# A nanobody against a PemK/MazF family toxin

The starting design is a 121-residue nanobody that sets all three CDR loops and part of its framework against a mostly helical surface. Its target is a type II toxin-antitoxin system PemK/MazF family toxin from Campylobacter helveticus.

Target sequence: MSLNYNAIKQGDIWSIDFEPQVGEEITKVRPAVVIDIDDVGFRGVRMIVPITSWQKEFARYEWLLKLDDYKALGLNNLSCVNCHQVKSFSIQRFRKKIGELDFETLMQIHEKIVCMFHYDYSLIYEKL

Starting nanobody: QVQLQESGGGLVQPGGSLRLSCAASGRNFKIITGSWFRQAPGKEREFVAVALLFTRKTFYADSVQGRFTVSRDDAKNTVYLQMNSLKPEDTAVYYCAILVLIDGKTLRNYWGQGTQVTVSS

The two are predicted to dock like this:
Amino acid sequence: MSLNYNAIKQGDIWSIDFEPQVGEEITKVRPAVVIDIDDVGFRGVRMIVPITSWQKEFARYEWLLKLDDYKALGLNNLSCVNCHQVKSFSIQRFRKKIGELDFETLMQIHEKIVCMFHYDYSLIYEKL
Amino acid sequence: QVQLQESGGGLVQPGGSLRLSCAASGRNFKIITGSWFRQAPGKEREFVAVALLFTRKTFYADSVQGRFTVSRDDAKNTVYLQMNSLKPEDTAVYYCAILVLIDGKTLRNYWGQGTQVTVSS
Repeated sequence: MSLNYNAIKQGDIWSIDFEPQVGEEITKVRPAVVIDIDDVGFRGVRMIVPITSWQKEFARYEWLLKLDDYKALGLNNLSCVNCHQVKSFSIQRFRKKIGELDFETLMQIHEKIVCMFHYDYSLIYEKL
Repeated sequence: QVQLQESGGGLVQPGGSLRLSCAASGRNFKIITGSWFRQAPGKEREFVAVALLFTRKTFYADSVQGRFTVSRDDAKNTVYLQMNSLKPEDTAVYYCAILVLIDGKTLRNYWGQGTQVTVSS
């Protein structure tokens, strides 16, 4: 069954089929956040970051984002976003919409991703 | 919307220090990035420093690295630039630039009016 690409929005949380996998990649169906802008989604591919269960030792990893309000997000347990494991997936892997992040939390994910690169921050501001 | 008030500029001797402030006011907003730029007469505006909200990281232009420190006080919606070991080539109009999230939904950029820093004996 094909999803309409218009049903998937930036900041959505979907259950996504991660199989087949290699090495330490996430296996099976897991929740993930859609992080790319909707304008590029017409080709049926979206950029996502996976959500996994929170463990206390994860607090030291800057690329993990703890989701304290997991119940409001439609998640069953205390979870975190792994901002390092960005994937480009076909929408054919998407199973069910679980919830959606507020924009501030999405921006936190984006900032963590950008901080893993040597981004030139002088480029952020439009001239007014 | 959001309005900026810059302060702290002035005349200072080489080797001296100044602290610039950029206070933002408005309704229901958060500063996502707080930055400083500067423009000397006859030159293009150049990046000086930026402070990020979520990761708390700061970045600097090479010309000021080690001498300037950008910081923020989010409770006061204020971004600061501590300028130490000032040199005549630091003479410029300094501009605060901020990216803000308004009502949790809308991103907007704001620029200050500029404050003059003059480093001269």

Numbering is sequential along each chain and follows no antibody scheme. The binder's Phe54 and Thr55 lie on the target helix around Glu111, its Leu101 and Leu107 cover target Phe103 and Met107, and its Lys30 pairs with target Glu104. Nearby, loop and framework residues gather around target Tyr121 and Tyr125.

Every structure and outcome here is computed, and none is measured in an experiment.

## CDR1 and the neighboring loops

Do Thr33→Phe and Leu107→Tyr help or hurt the starting design?

Result: They hurt predicted binding. In CDR1, Thr33 hydrogen-bonds to target Tyr125, whereas Phe33 rests against Tyr121 and Ile124. In CDR3, Tyr107 only grazes the target Phe103 and Met107 that leucine covers. Packing on target Cys115 and Ser122 also disappears, so the bulkier rings may unsettle the wider fit.

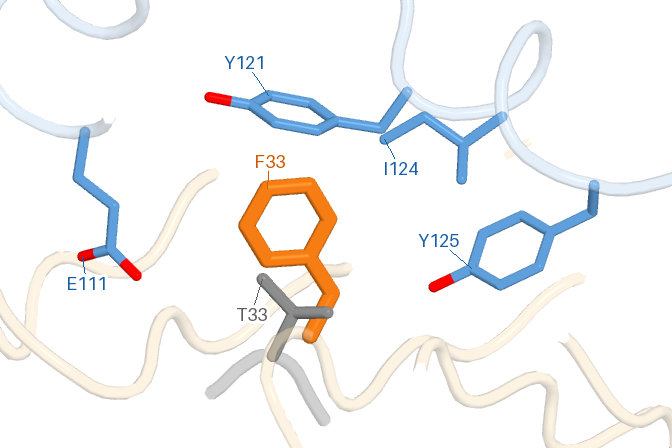
Thr33→Phe is shown with the old side chain in gray, the new one in orange and target residues, including Tyr121, Ile124 and Tyr125, in blue. Throughout, dashed lines are the polar contacts of just the one model drawn; a bond that most other predictions lack is treated as absent in the text.

How does predicted affinity respond to Lys30→Gly, Thr33→Ile and Phe54→Asn?

Result: It falls steeply. The changes remove the charge that pairs with target Glu104, a hydroxyl that bonds to Tyr125 and the CDR2 ring that spans Glu104, Met107, Gln108 and Glu111. The mutant cannot be placed reliably on the target, so these losses are only plausible causes.

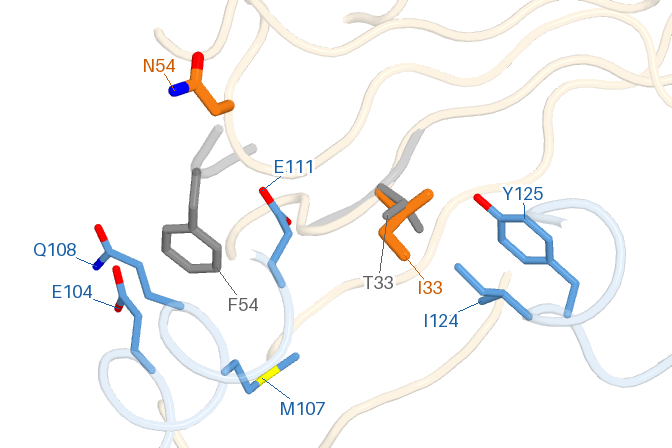
Phe54→Asn and Thr33→Ile are laid onto the earlier design's pose, near target Met107, Glu111 and Tyr125.

Do Lys30→Arg and Phe54→Tyr strengthen or weaken the complex?

Result: They weaken the modelled complex. Arg30 keeps the salt bridge to target Glu104, and Tyr54 keeps most of phenylalanine's contacts but no longer lies against Glu104. The added hydroxyl may suit this spot poorly, though arginine could share the blame.

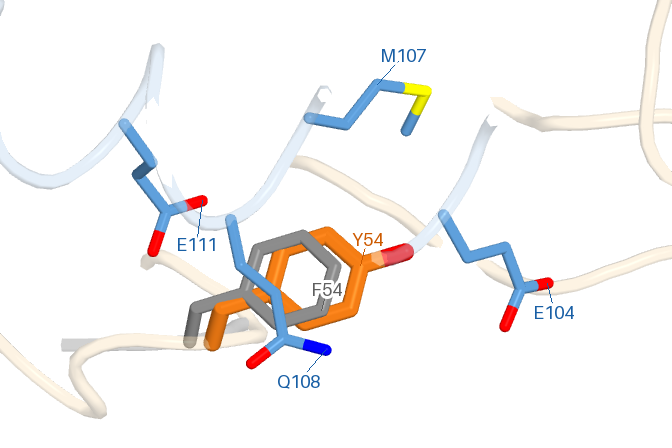
Phe54→Tyr is shown beside target Glu104, Met107, Gln108 and Glu111.

Could Thr33→Val, Arg56→Glu and Leu101→Val boost binding?

Result: No, they are expected to reduce it. Val33 loses threonine's hydrogen bonds to target Tyr125. The shorter Val101 still reaches target Phe103 but leaves Glu104 and Met107, and either loss could matter. In CDR2, Glu56 brushes target Glu111, where arginine has no lasting contact.

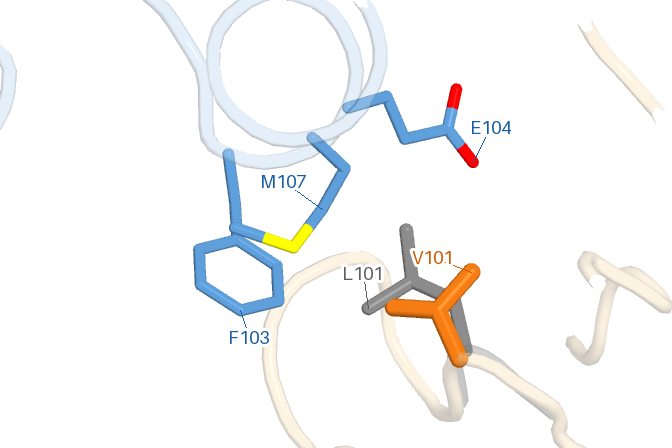
Leu101→Val is shown with target Phe103, Glu104 and Met107.

Do Thr33→Leu and Asn109→Asp help or hurt?

Result: They help predicted binding, and this mutant becomes the best design so far. Leu33 trades the hydrogen bonds to target Tyr125 for nonpolar contact with Ile124, while the backbone of binder Leu99 gains a bond to Tyr125. In CDR3, Asp109 lies against that tyrosine as asparagine does. Some contacts go, including the bond from binder Trp111 to the backbone of target Glu126. The gain could come from the new packing, the new charge or both.

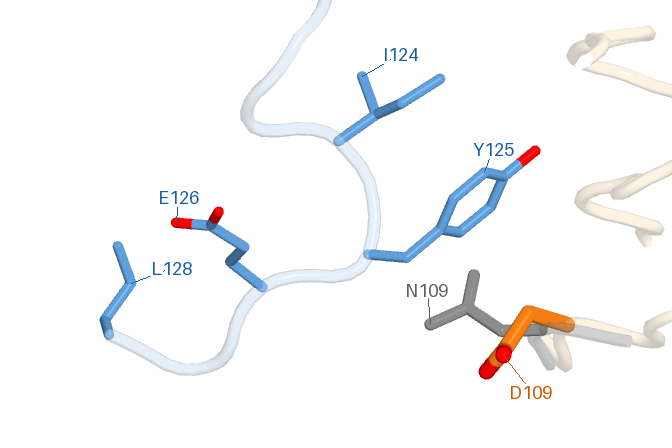
Asn109→Asp is shown near target Ile124, Tyr125, Glu126 and Leu128.

## Around target Glu111 and Tyr125

What happens to predicted affinity when Leu52→Pro and Phe54→Trp are added to this design?

Result: It drops sharply. Leu52 normally lies between target Glu111 and Tyr121, and Phe54 on the helix beside it. Proline may distort CDR2 just as the loop takes on a larger ring, but there is no dependable model of the complex to confirm that.

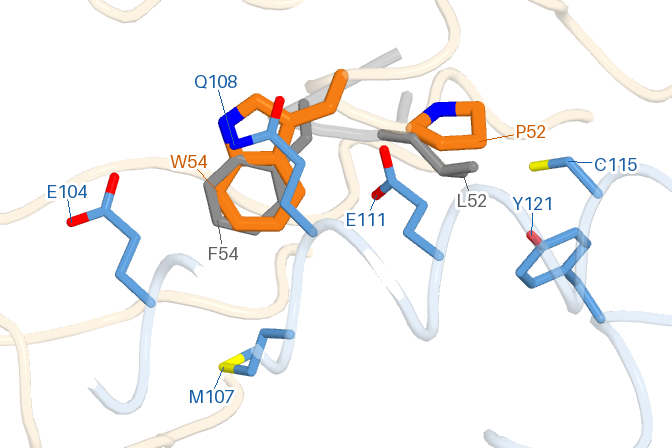
Phe54→Trp and Leu52→Pro are shown with target Met107, Glu111 and Tyr121.

Do Ser35→Leu and Leu53→Ile strengthen or weaken the complex?

Result: They are predicted to weaken it greatly. The small Ser35 hydrogen-bonds to target Tyr125, whereas Leu53 hardly meets Glu111. Leucine at 35 lacks the hydroxyl and may crowd the tyrosine, making it the likelier culprit, although the mutant's position on the target is unresolved.

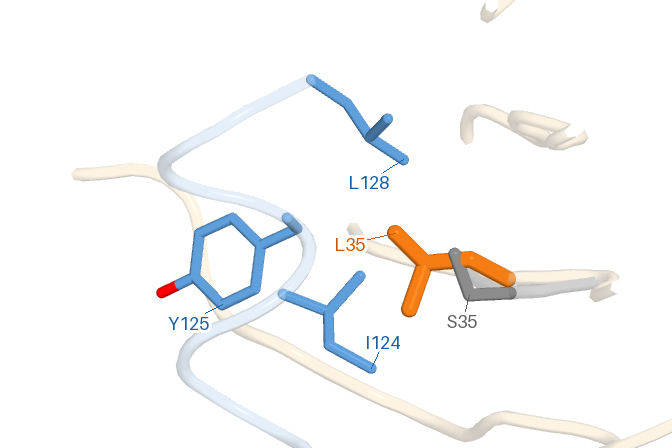
Ser35→Leu is shown beside target Ile124, Tyr125 and Leu128.

Could Lys30→Asn and Phe54→Trp improve binding?

Result: No, predicted binding declines. Asn30 replaces the salt bridge to target Glu104 with a hydrogen bond, and Trp54 meets the same residues as phenylalanine. Farther away, binder Ser35 and Ala97 lose their hydrogen bonds to target Tyr125. Both the missing charge and a shifted fit are possible causes.

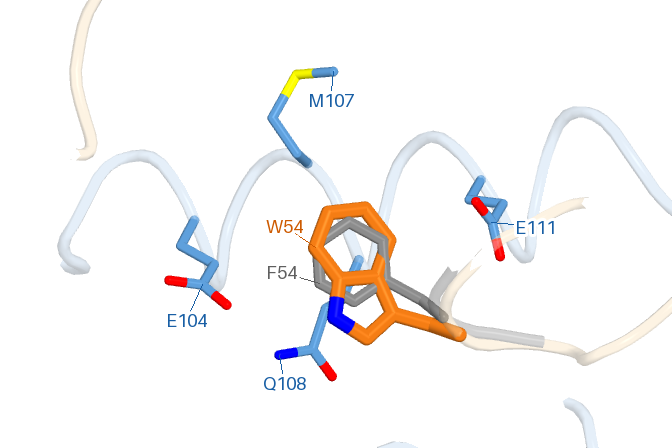
Phe54→Trp is shown against target Glu104, Met107, Gln108 and Glu111.

Do Leu53→Asn and Asp109→Glu help or hurt?

Result: They hurt, according to the prediction. Asn53 skims target Glu111 as leucine does, and Glu109 keeps aspartate's charge and its contact with target Tyr125. The contacts do not explain the decline.

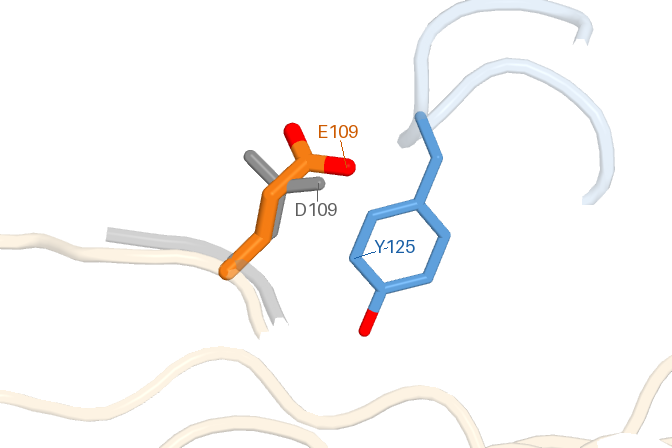
Asp109→Glu is shown next to target Tyr125.

How do Lys30→Asn, Phe54→Leu and Leu99→Asn alter predicted affinity?

Result: It falls a long way. The binder gives up the charge facing target Glu104 and the ring on the helix. Leu99, whose backbone bonds to target Tyr125, also becomes polar, which may disturb CDR3. No trustworthy arrangement emerges, and the effects cannot be separated.

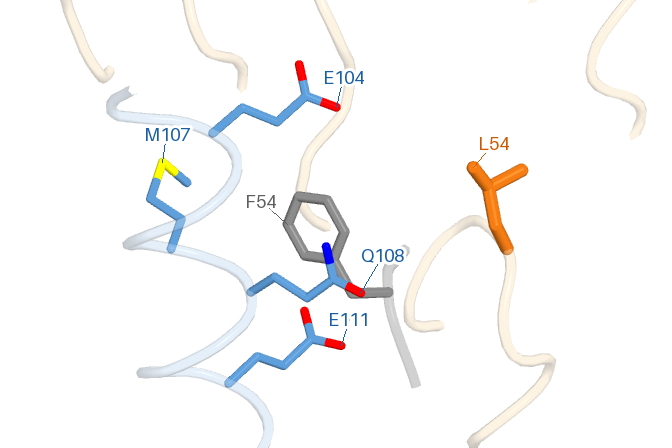
Phe54→Leu is laid onto the earlier design's pose, beside target Glu104, Met107, Gln108 and Glu111.

## The Phe103 patch and the edge of CDR2

Do Arg56→Glu and Leu101→Ile strengthen or weaken the complex?

Result: They strengthen the modelled complex, and both are carried forward. Ile101 retains leucine's contacts with target Phe103, Glu104 and Met107, a reach that valine lacks. Glu56 again only brushes target Glu111, and binder Ile32 leaves Met107. Isoleucine's branching may fit the patch better, but the contacts show no clear gain.

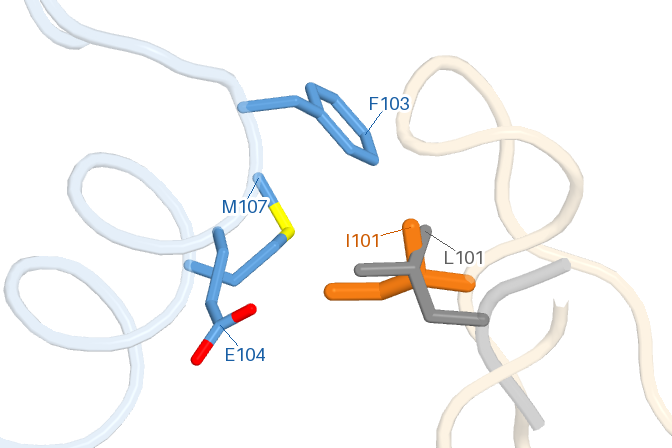
Leu101→Ile is shown with target Phe103, Glu104 and Met107.

Could Leu33→Thr, Leu53→Lys and Ile101→Leu boost binding?

Result: No, they are expected to lower it. Thr33 still meets target Ile124, Leu101 covers the same patch as isoleucine, and Lys53 just reaches Glu104 and Glu111. Packing elsewhere shifts in both directions. Positions 33 and 101 revert to their starting residues, which suggests that Leu33, Ile101 or both contribute something the contacts do not reveal.

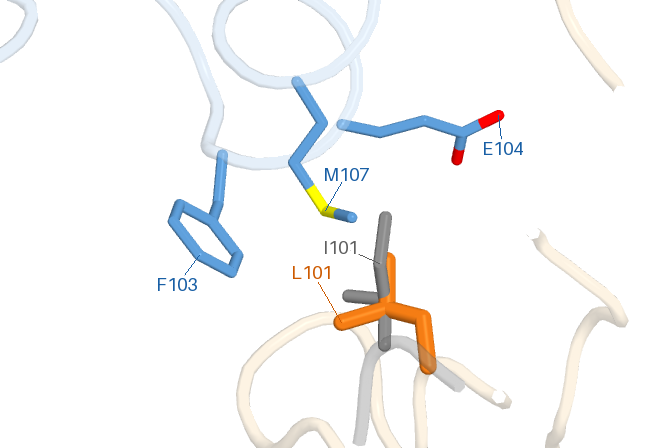
Ile101→Leu is shown beside target Phe103, Glu104 and Met107.

## CDR2 between the target helix and Tyr121

Do Val50→Ile, Leu53→Lys and Thr106→Ala help or hurt?

Result: They help predicted binding, and this mutant is now the best design so far. Ile50 stays on target Tyr121 with an extra carbon, perhaps filling the space better, while binder Phe47 loses contact with that ring. Lys53 remains peripheral, and Ala106, like threonine, scarcely meets target Phe103. No change can be credited alone, and Lys53 has now appeared in both a gain and a loss.

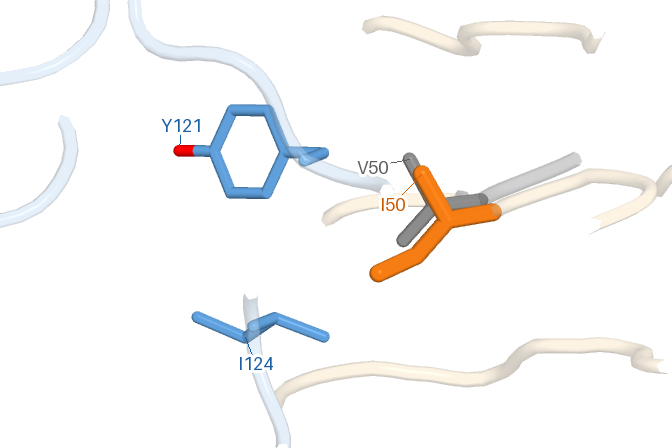
Val50→Ile is shown with target Tyr121 and Ile124.

What do Phe54→Leu, Thr55→Arg and Ile101→Leu do to predicted affinity?

Result: It falls heavily. Thr55 bonds to target Glu111 through both backbone and side chain, and nestles against Lys112 and Cys115. A long, positive arginine may not fit there, and the binder also loses the Phe54 ring and the isoleucine on target Phi103's patch. The mutant finds no convincing placement, so this remains an inference.

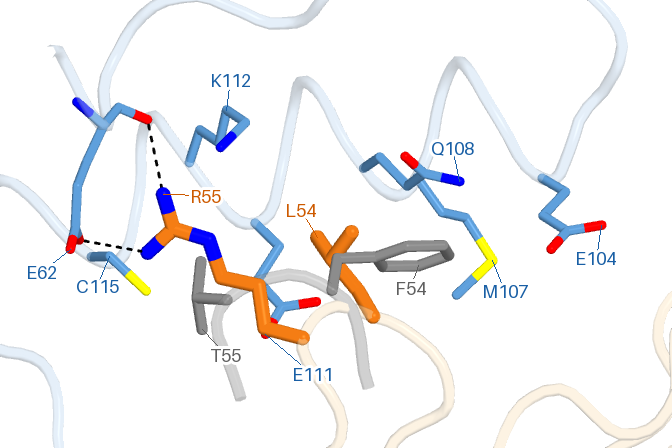
Phe54→Leu and Thr55→Arg are shown near target Met107, Glu111, Lys112 and Cys115.

Do Leu33→Tyr, Phe54→His and Ile101→Asn strengthen or weaken the complex?

Result: They weaken the modelled complex severely. Tyr33 keeps the contact with target Ile124, but His54 and Asn101 both lose Met107, and Asn101 only skims Phe103 and Glu104. Polar side chains probably make poor partners for the target's methionine and phenylalanine.

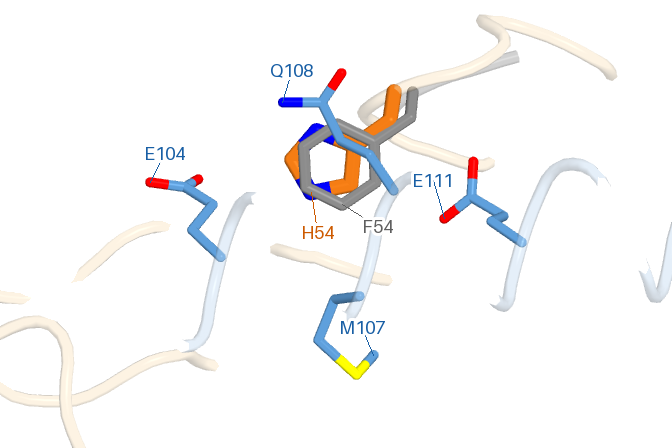
Phe54→His is shown against target Glu104, Met107, Gln108 and Glu111.

Could Lys53→Phe, Phe54→Leu and Thr55→Ser improve binding?

Result: No, predicted binding is far weaker. Serine keeps a hydroxyl but lacks threonine's methyl group, which may aid packing on the helix. A ring at the peripheral position 53 apparently cannot make up for the changes at 54 and 55. The modelled complex is too uncertain to show new contacts.

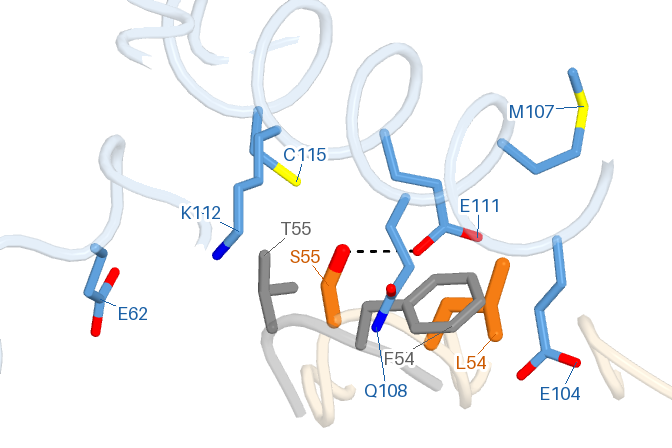
Phe54→Leu and Thr55→Ser are shown with target Met107, Glu111, Lys112 and Cys115.

Do Leu52→Ile and Leu107→Gln help or hurt?

Result: They hurt predicted binding badly. Leu52 sits against target Glu111 and Tyr121, and Leu107 against Phe103 and Met107. Altered branching could spoil the first fit and a polar amide the second, though no reliable bound structure is available to tell which.

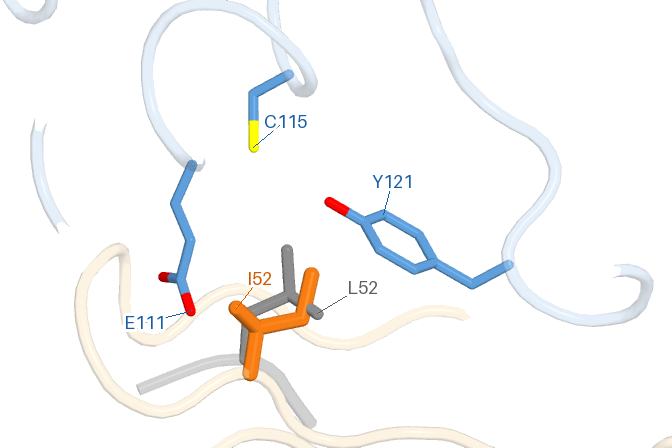
Leu52→Ile is shown beside target Glu111, Cys115 and Tyr121.

## The whole interface

The best design overall carries Thr33→Leu, Val50→Ile, Leu53→Lys, Arg56→Glu, Leu101→Ile, Thr106→Ala and Asn109→Asp. Its predicted binding is far better than that of the starting design, and its interface is modelled with moderate confidence.

Final nanobody: QVQLQESGGGLVQPGGSLRLSCAASGRNFKIILGSWFRQAPGKEREFVAIALKFTEKTFYADSVQGRFTVSRDDAKNTVYLQMNSLKPEDTAVYYCAILVIIDGKALRDYWGQGTQVTVSS

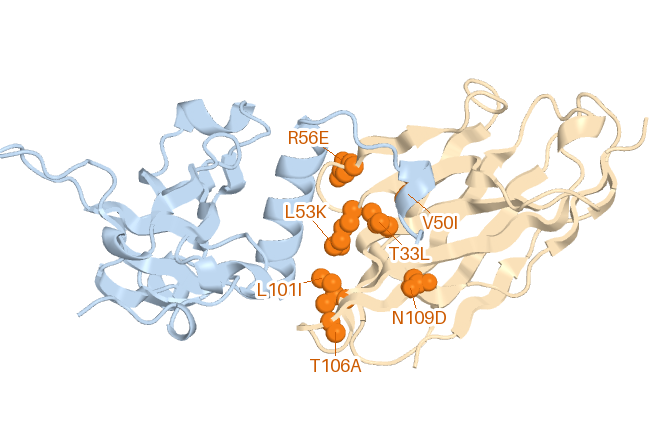
The whole final complex is shown with the target in pale blue, the binder in pale orange and the side chains that differ from the start as orange spheres.

What does this target want from a binder? Every mutant combines changes, so preferences at single positions are inferences. Along the target's Glu104 to Cys115 helix, the predictions favor Phe54 for broad packing, Thr55 for hydrogen bonds to Glu111, Leu52 beside them and Lys30 for a salt bridge to Glu104. Over target Phe103 and Met107, they favor nonpolar side chains with enough reach, as in Ile101 and Leu107.

At the other end of the site, they favor binder Ile50 on target Tyr121, Leu33 on Ile124 and a small, hydrogen-bonding Ser35 at Tyr125. Binder Asp109 also rests on Tyr125 and, in the final model, forms a salt bridge with target Lys127.

The predictions argue against polar or shortened side chains over the nonpolar patch, bulk at position 35, aromatic rings at 33 and changes to Leu52 or Thr55. Most consistently, they favor keeping Phe54, since every mutant that replaces it fares worse.